Mutating a minibinder against a Bacillaceae hemerythrin domain-containing protein

The target is a hemerythrin domain-containing protein from Bacillaceae.

Target sequence: MLFQKCLVDGDKQKALQVIEVAIEHWESRTLKHAEAEEDGLYKDMIEANPDMVTTVIQLTRDHDLMRRIVDNLKNLLQIDEPNQRMISLLDSLVIIDQIQNDDEMNKLLVDREK

Starting binder sequence: MSIREIRRELFESKFEQNFDTYAFLLYLLDLLIESNPNDEKIKREAEEQKEKIKERMKKNMEKYEKIIKQ

Computed backbone of the complex, before any changes:
Amino acid sequence: MLFQKCLVDGDKQKALQVIEVAIEHWESRTLKHAEAEEDGLYKDMIEANPDMVTTVIQLTRDHDLMRRIVDNLKNLLQIDEPNQRMISLLDSLVIIDQIQNDDEMNKLLVDREK
Amino acid sequence: MSIREIRRELFESKFEQNFDTYAFLLYLLDLLIESNPNDEKIKREAEEQKEKIKERMKKNMEKYEKIIKQ
């Protein structure tokens, strides 16, 4: 668990800073890329190869999970004190992003069947 | 646009996104270490995670170079 120790044993002000910076990164970078993929290249991929529909739906679902987690983190930040749920949500963001990236690289971006 | 061109564009976009995310995670881990200077357990665990991230960055760089040379 990447952030578990930060909030349990660490400096609370720095823990909140880590969570705030992570939210900013997801909203301004990761989720912006996800939105561009969903609005553009995923649609082009499905049009070019309808067999990719299931994969694109699964990847889009992973993006939606990250959006919901970011929203939860933003709501929890209003408490102004780090807690165990924030840790779990932040770790989940990283894990989901890694899984989604692996699936996209291995399933969508590689032409193994041709 | 052909499926090959679509895959190439998506791969290049994803590679930039992955690099940004991994660089950011390395920054967060450094922040974690700096914010807990007397906690050797946090330092050790953060350094282990940094090595995993660096390994993923290396693999992605090798994959990107391979595709660009096609």

All structures and binding effects described here are computed predictions rather than measurements.

Step 1, Lys41Ser, leaves predicted binding about the same. Lys41, in the binder's second helix, lies near the like charge of target Lys5, whereas serine makes no lasting contact. Elsewhere, binder Thr21 gains a hydrogen bond to target Asp97 and binder Leu32 loses contact with target Cys6. Removing the apparent repulsion brings no net gain, so the starting design remains the parent sequence, the one on which the next mutation is made.

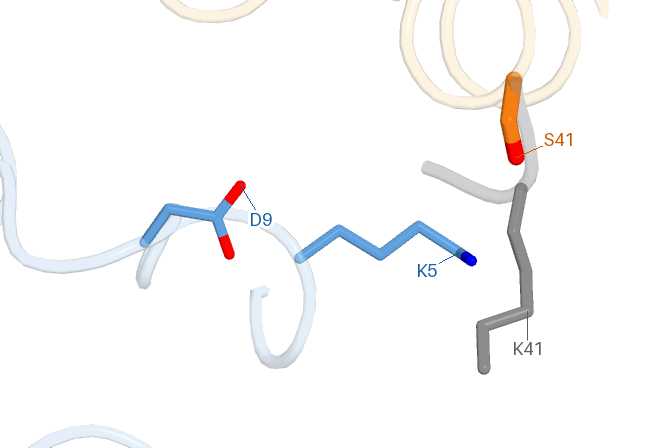
Lys41Ser near target Lys5 and Asp9, with the old side chain in gray, the new one in orange and target residues in blue. Dashes in these pictures mark polar contacts in a single prediction; the text follows the consensus of the predictions, so the two can differ.

In step 2, Gln17Lys is predicted to improve binding. The glutamine, in the binder's first helix, only rests against target His33. Lysine keeps that contact, reaches target Thr30, and adds a salt bridge to target Asp97 and a hydrogen bond to target Asn101. Pairing a long, positive side chain with that carboxylate probably explains the gain. The mutation is kept.

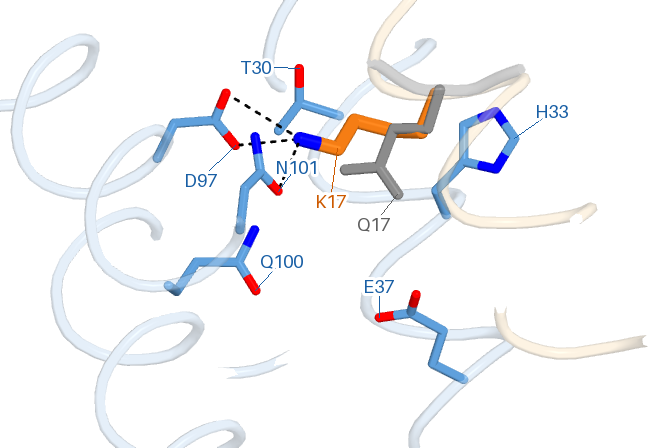
Gln17Lys with target Thr30, His33, Asp97 and Asn101.

Step 3 introduces Lys14Arg, which outperforms the parent sequence in silico and is carried forward. Both side chains form salt bridges with target Glu37 and Glu104 and a hydrogen bond with target Gln100. Some contacts actually disappear in this model, including the hydrogen bonds from binder positions 14 and 17 to target Asn101. Arginine's broad guanidinium group may offer better hydrogen-bond geometry, but the contacts alone do not explain the improvement.

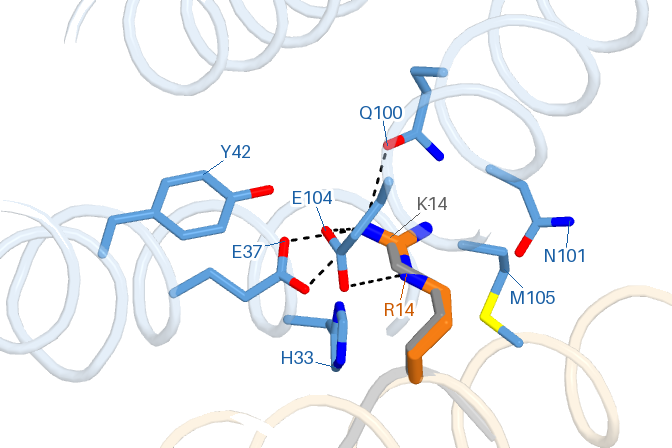
Lys14Arg among target Glu37, Gln100, Asn101 and Glu104.

With Glu9Tyr in step 4, predicted binding is far weaker, and the mutation is dropped. Either residue at this first-helix position lies against target Leu41. Nearby, binder Arg7 loses its packing against target Met45 and Leu109 and its hydrogen bond to the backbone of target Leu108, although binder Ser13, Lys17 and Asn18 gain contacts. The bulky ring may disturb how this end of the helix sits.

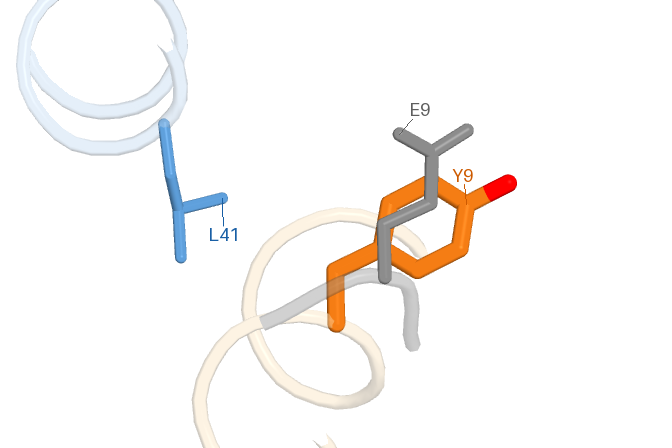
Glu9Tyr beside target Leu41.

Phe24Leu, in step 5, is superior by the score and joins the parent sequence. Phenylalanine in the first helix spans target Val21, Ala22 and His25, and leucine retains only His25. Toward the binder's N-terminus, however, Met1 and Ile6 now meet target Leu41, and Leu10 meets target Glu37. A smaller hydrophobic residue perhaps lets the whole helix settle more favorably, even as local contacts shrink.

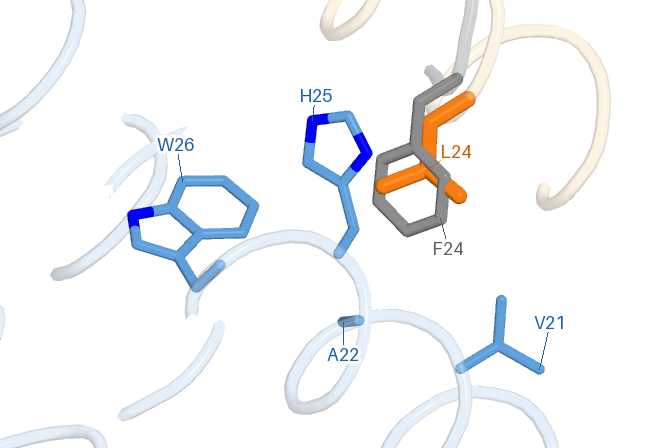
Phe24Leu with target Val21, Ala22, His25 and Trp26.

Step 6 combines Leu29Phe with Lys63Glu and is predicted to boost binding, so both are retained. Binder Leu29 touches only target Leu2, while the larger phenylalanine extends from the first helix across target Leu2, Phe3 and Cys6. Binder position 63, in the second helix, just grazes target Met105 with either charge. Fuller coverage of the hydrophobic patch is the likelier explanation, though neither mutation is tested alone.

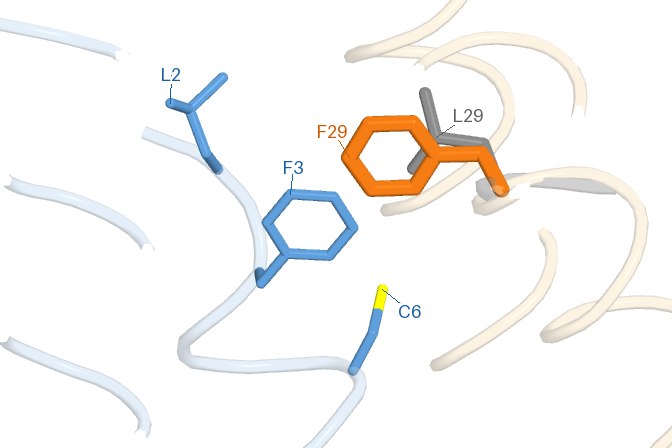
Leu29Phe next to target Leu2, Phe3 and Cys6.

In step 7, Leu32Ile and Ser35Gly together make predicted binding stronger, and both enter the parent sequence. Near the end of the first helix, isoleucine preserves leucine's contacts with target Phe3, Leu7 and Val18 and adds target Cys6. Glycine gives up serine's packing against target Lys14, only brushing that residue and target Asp11. Binder Tyr27 also gains contact with target Val21. A closer hydrophobic fit is plausible, but the credit belongs to the pair.

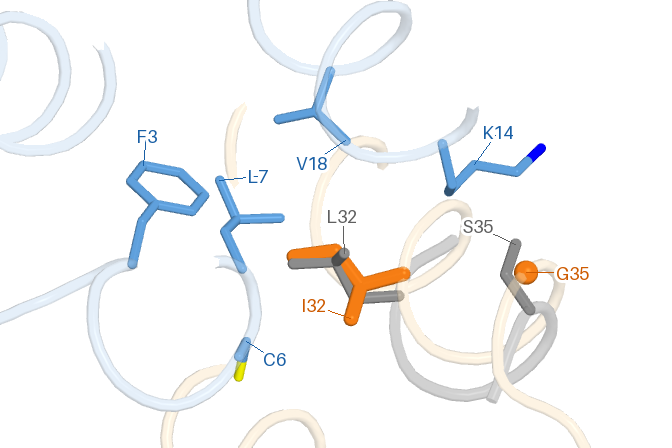
Leu32Ile and Ser35Gly with target Phe3, Cys6, Leu7, Lys14 and Val18.

Step 8 pairs Glu9Lys with Asn36Tyr and underperforms in silico, so neither is kept. Binder position 9 still leans on target Leu41. In the binder's loop, Asn36 hydrogen-bonds to the backbone of target Asp11; tyrosine instead packs against target Val8 and Asp11 and hydrogen-bonds to both. Meanwhile, binder Arg14 and Lys17 lose their hydrogen bonds to target Asn101, and binder Glu45 loses contact with target Cys6. Richer local contacts thus do not guarantee a better design, and neither mutation can be singled out as the cause.

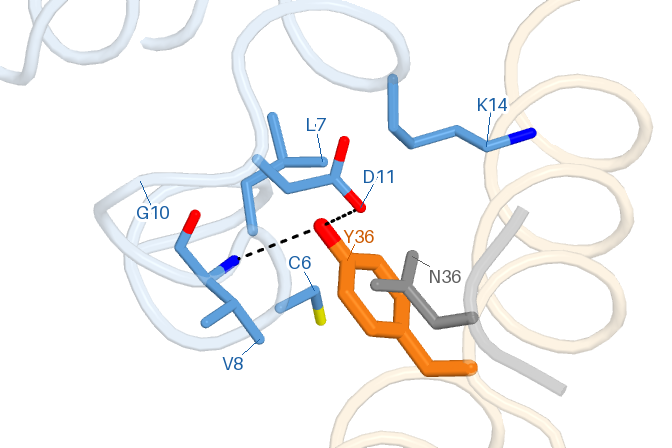
Asn36Tyr near target Val8, Gly10, Asp11 and Lys14.

Arg14Asn, in step 9, is roughly level with the parent sequence by the score. In the parent sequence, arginine forms salt bridges with target Glu37 and Glu104 and hydrogen bonds with target Gln100 and Asn101. Neutral asparagine hydrogen-bonds to the same glutamates and to target His33, while binder Ser13 loses its backbone hydrogen bond to that histidine. Given that arginine also outperforms lysine, well-placed polar groups may matter more here than positive charge. Arginine stays.

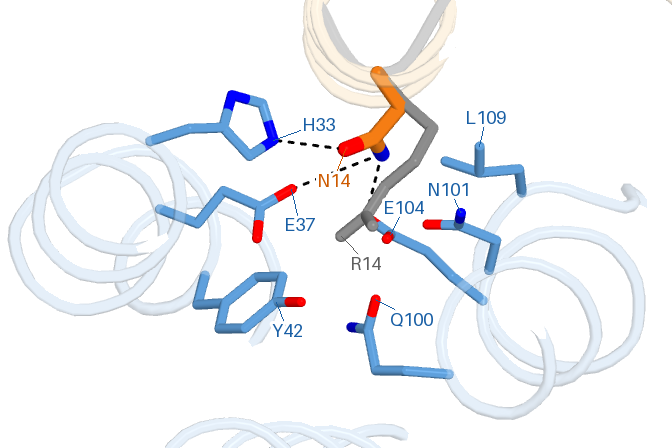
Arg14Asn among target His33, Glu37, Gln100, Asn101 and Glu104.

Step 10, Ile3Ala, has little effect on predicted binding and is not adopted. Isoleucine at the start of the first helix sits against target Met45, Ala48 and Asn49, whereas alanine hardly reaches the first two. Binder Met1 also loses contact with target Leu41, and binder Arg7 its hydrogen bond to the backbone of target Val110. Packing at this edge of the interface seems to contribute little.

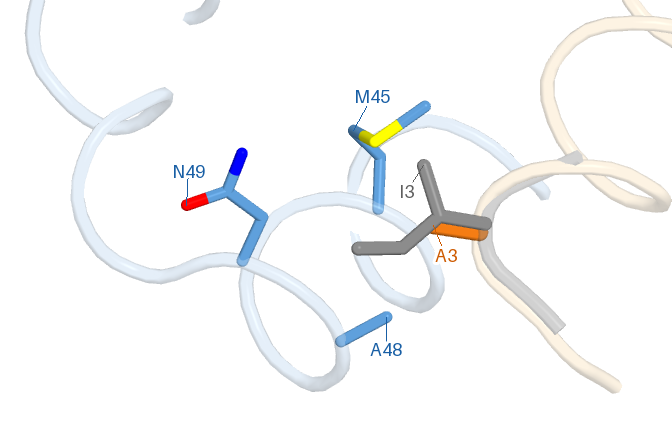
Ile3Ala with target Met45, Ala48 and Asn49.

In step 11, Arg7Ile performs about as well in silico as the parent sequence, which stays unchanged. This first-helix arginine lies along target Met45 and Leu109 and hydrogen-bonds to the backbone of target Leu108 and Val110. Isoleucine cannot make those bonds, but it keeps the packing and adds target Asp111, while binder Ile6 loses contact with target Leu41. The nonpolar part of arginine may therefore be doing much of the useful work.

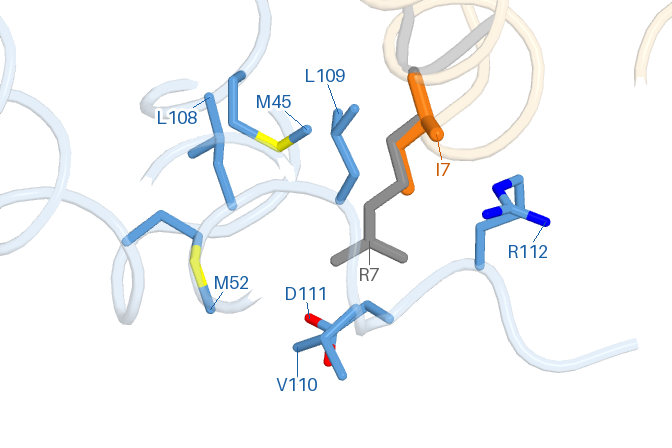
Arg7Ile near target Met45, Leu108, Leu109, Val110 and Asp111.

Predicted binding is essentially unchanged by Gln49Ile in step 12, and glutamine is retained. Both residues contact target Leu2 from the second helix, so the more hydrophobic side chain finds no new partner. Binder Phe29 loses contact with target Cys6, and binder Arg14 and Lys17 lose their hydrogen bonds to target Asn101. That suggests losing those bonds is not enough to explain step 8.

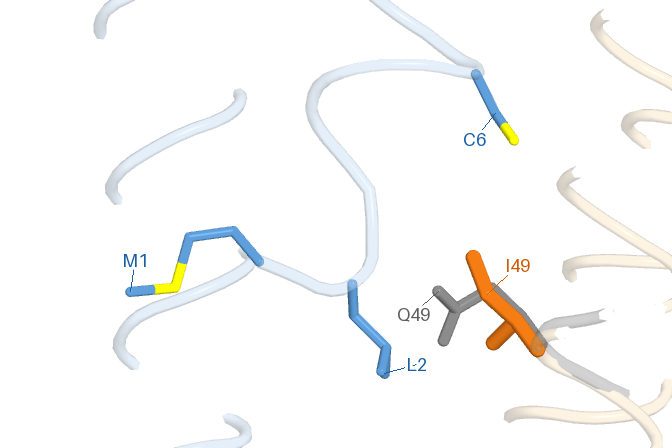
Gln49Ile beside target Met1, Leu2 and Cys6.

Step 13 makes Ser13Thr and Thr21Val in the first helix, with no appreciable change in predicted binding. Threonine at binder position 13 keeps the side-chain hydrogen bond to target His33, though the backbone one is lost. Binder position 21 only skims target His25, Trp26, Thr30 and Asp97, with or without a hydroxyl. The bonds from binder Arg14 and Lys17 to target Asn101 vanish again. These modest changes in size appear tolerated together, but are not carried forward.

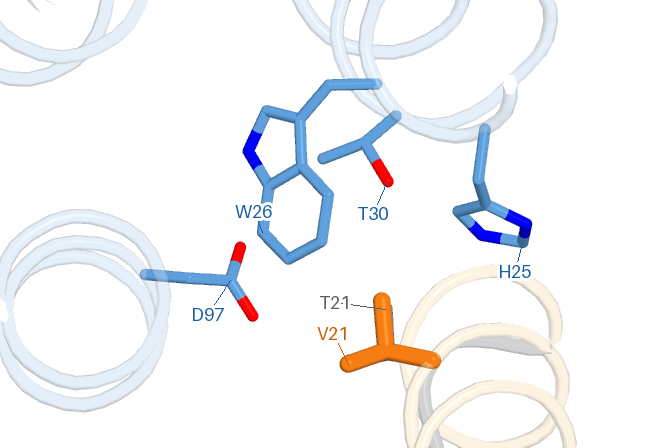
Thr21Val with target His25, Trp26, Thr30 and Asp97.

Leu28Tyr and Glu63Tyr, in step 14, are predicted to impair binding severely, and both are discarded. Binder Leu28 nestles against target Phe3, Val18 and Val21, and tyrosine loses the Val21 contact. Its first-helix neighbors suffer too: Phe29 loses target Phe3 and Cys6, and Ile32 loses target Leu7, although binder Thr21 gains a hydrogen bond to target His25. Binder position 63 goes from grazing target Met105 to no stable contact. A large, polar-tipped ring probably disrupts the hydrophobic cluster, but a contribution from Glu63Tyr cannot be excluded.

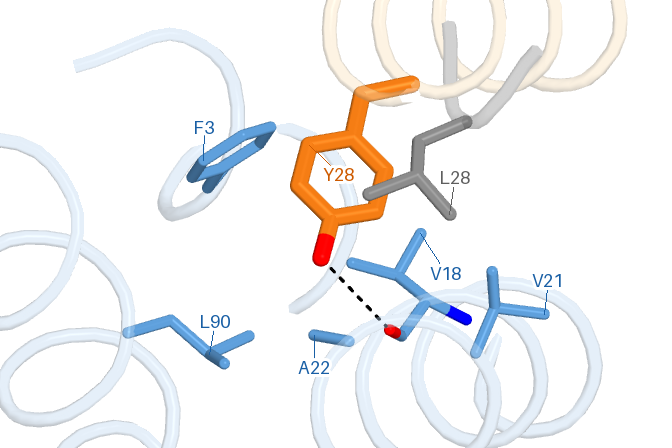
Leu28Tyr among target Phe3, Val18, Val21, Ala22 and Leu90.

Step 15 combines Phe11Val with Arg56Thr and is comparable by the score, leaving the parent sequence in place. In the first helix, valine maintains phenylalanine's contacts with target Met105 and Leu109, suggesting that an aromatic ring is unnecessary there. In the second, Arg56 has only a marginal contact with target Gln98, so threonine gives up little by making no steady contact.

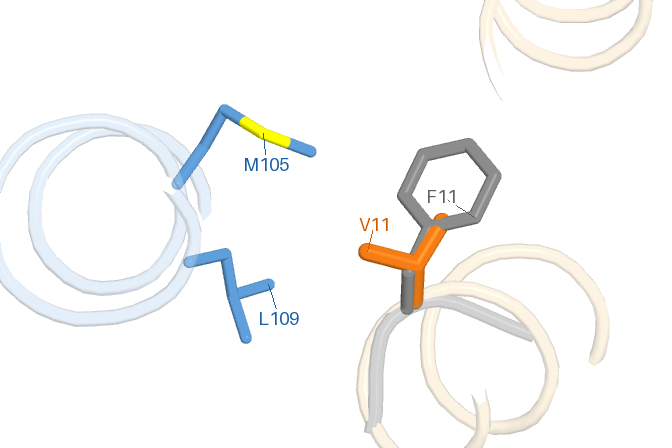
Phe11Val next to target Met105 and Leu109.

In step 16, Glu9Arg is about neutral for predicted binding, and glutamate stays. Arginine makes only a glancing contact with target Leu41, against which glutamate packs, and binder Arg7 loses its hydrogen bond to the backbone of target Val110. Since charge reversal is tolerated, losing the negative charge is unlikely to explain steps 4 and 8. This casts some suspicion on Asn36Tyr, though lysine and arginine need not behave alike.

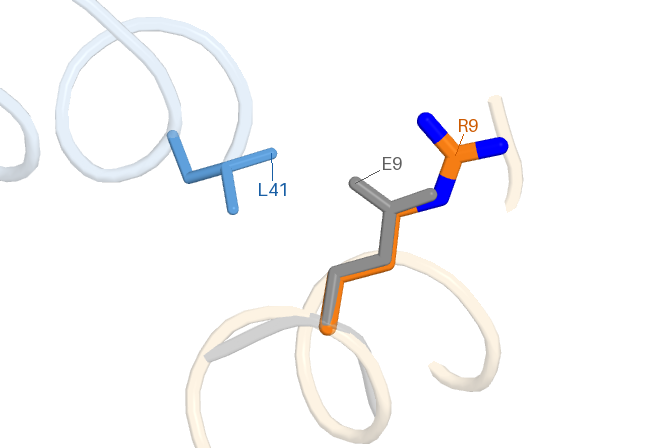
Glu9Arg beside target Leu41.

The best design overall comes from step 7 and carries Lys14Arg, Gln17Lys, Phe24Leu, Leu29Phe, Leu32Ile, Ser35Gly and Lys63Glu. It far outperforms the starting binder in silico, and its interface is predicted with confidence.

Final binder sequence: MSIREIRRELFESRFEKNFDTYALLLYLFDLIIEGNPNDEKIKREAEEQKEKIKERMKKNMEEYEKIIKQ

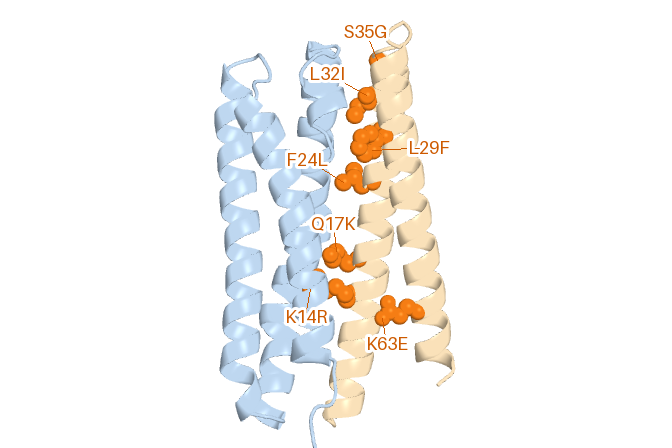
The whole final complex, with the target in pale blue, the binder in pale orange and side chains that differ from the start as orange spheres.

The predictions favor a binder whose first helix carries most of the interface, with hydrophobic contacts on either side of a polar center. On one side, binder Leu28, Phe29 and Ile32 cover the patch around target Phe3, Cys6 and Val18, and leucine is preferred to phenylalanine at nearby binder position 24. In the center, they favor lysine at binder position 17, facing target Asp97, and a hydrogen-bond donor such as arginine or asparagine at binder position 14, facing target Glu37 and Glu104.

On the other side, binder Ile6 and Leu10, which are never varied, join positions 7 and 11 against the surface around target Leu41, Met45 and Leu109. Nonpolar packing appears sufficient at 7 and 11. The mutations tried at binder positions 3, 41 and 49 offer little. The predictions disfavor tyrosine at binder position 9 and, with less certainty because those mutations come in pairs, at positions 28 and 36.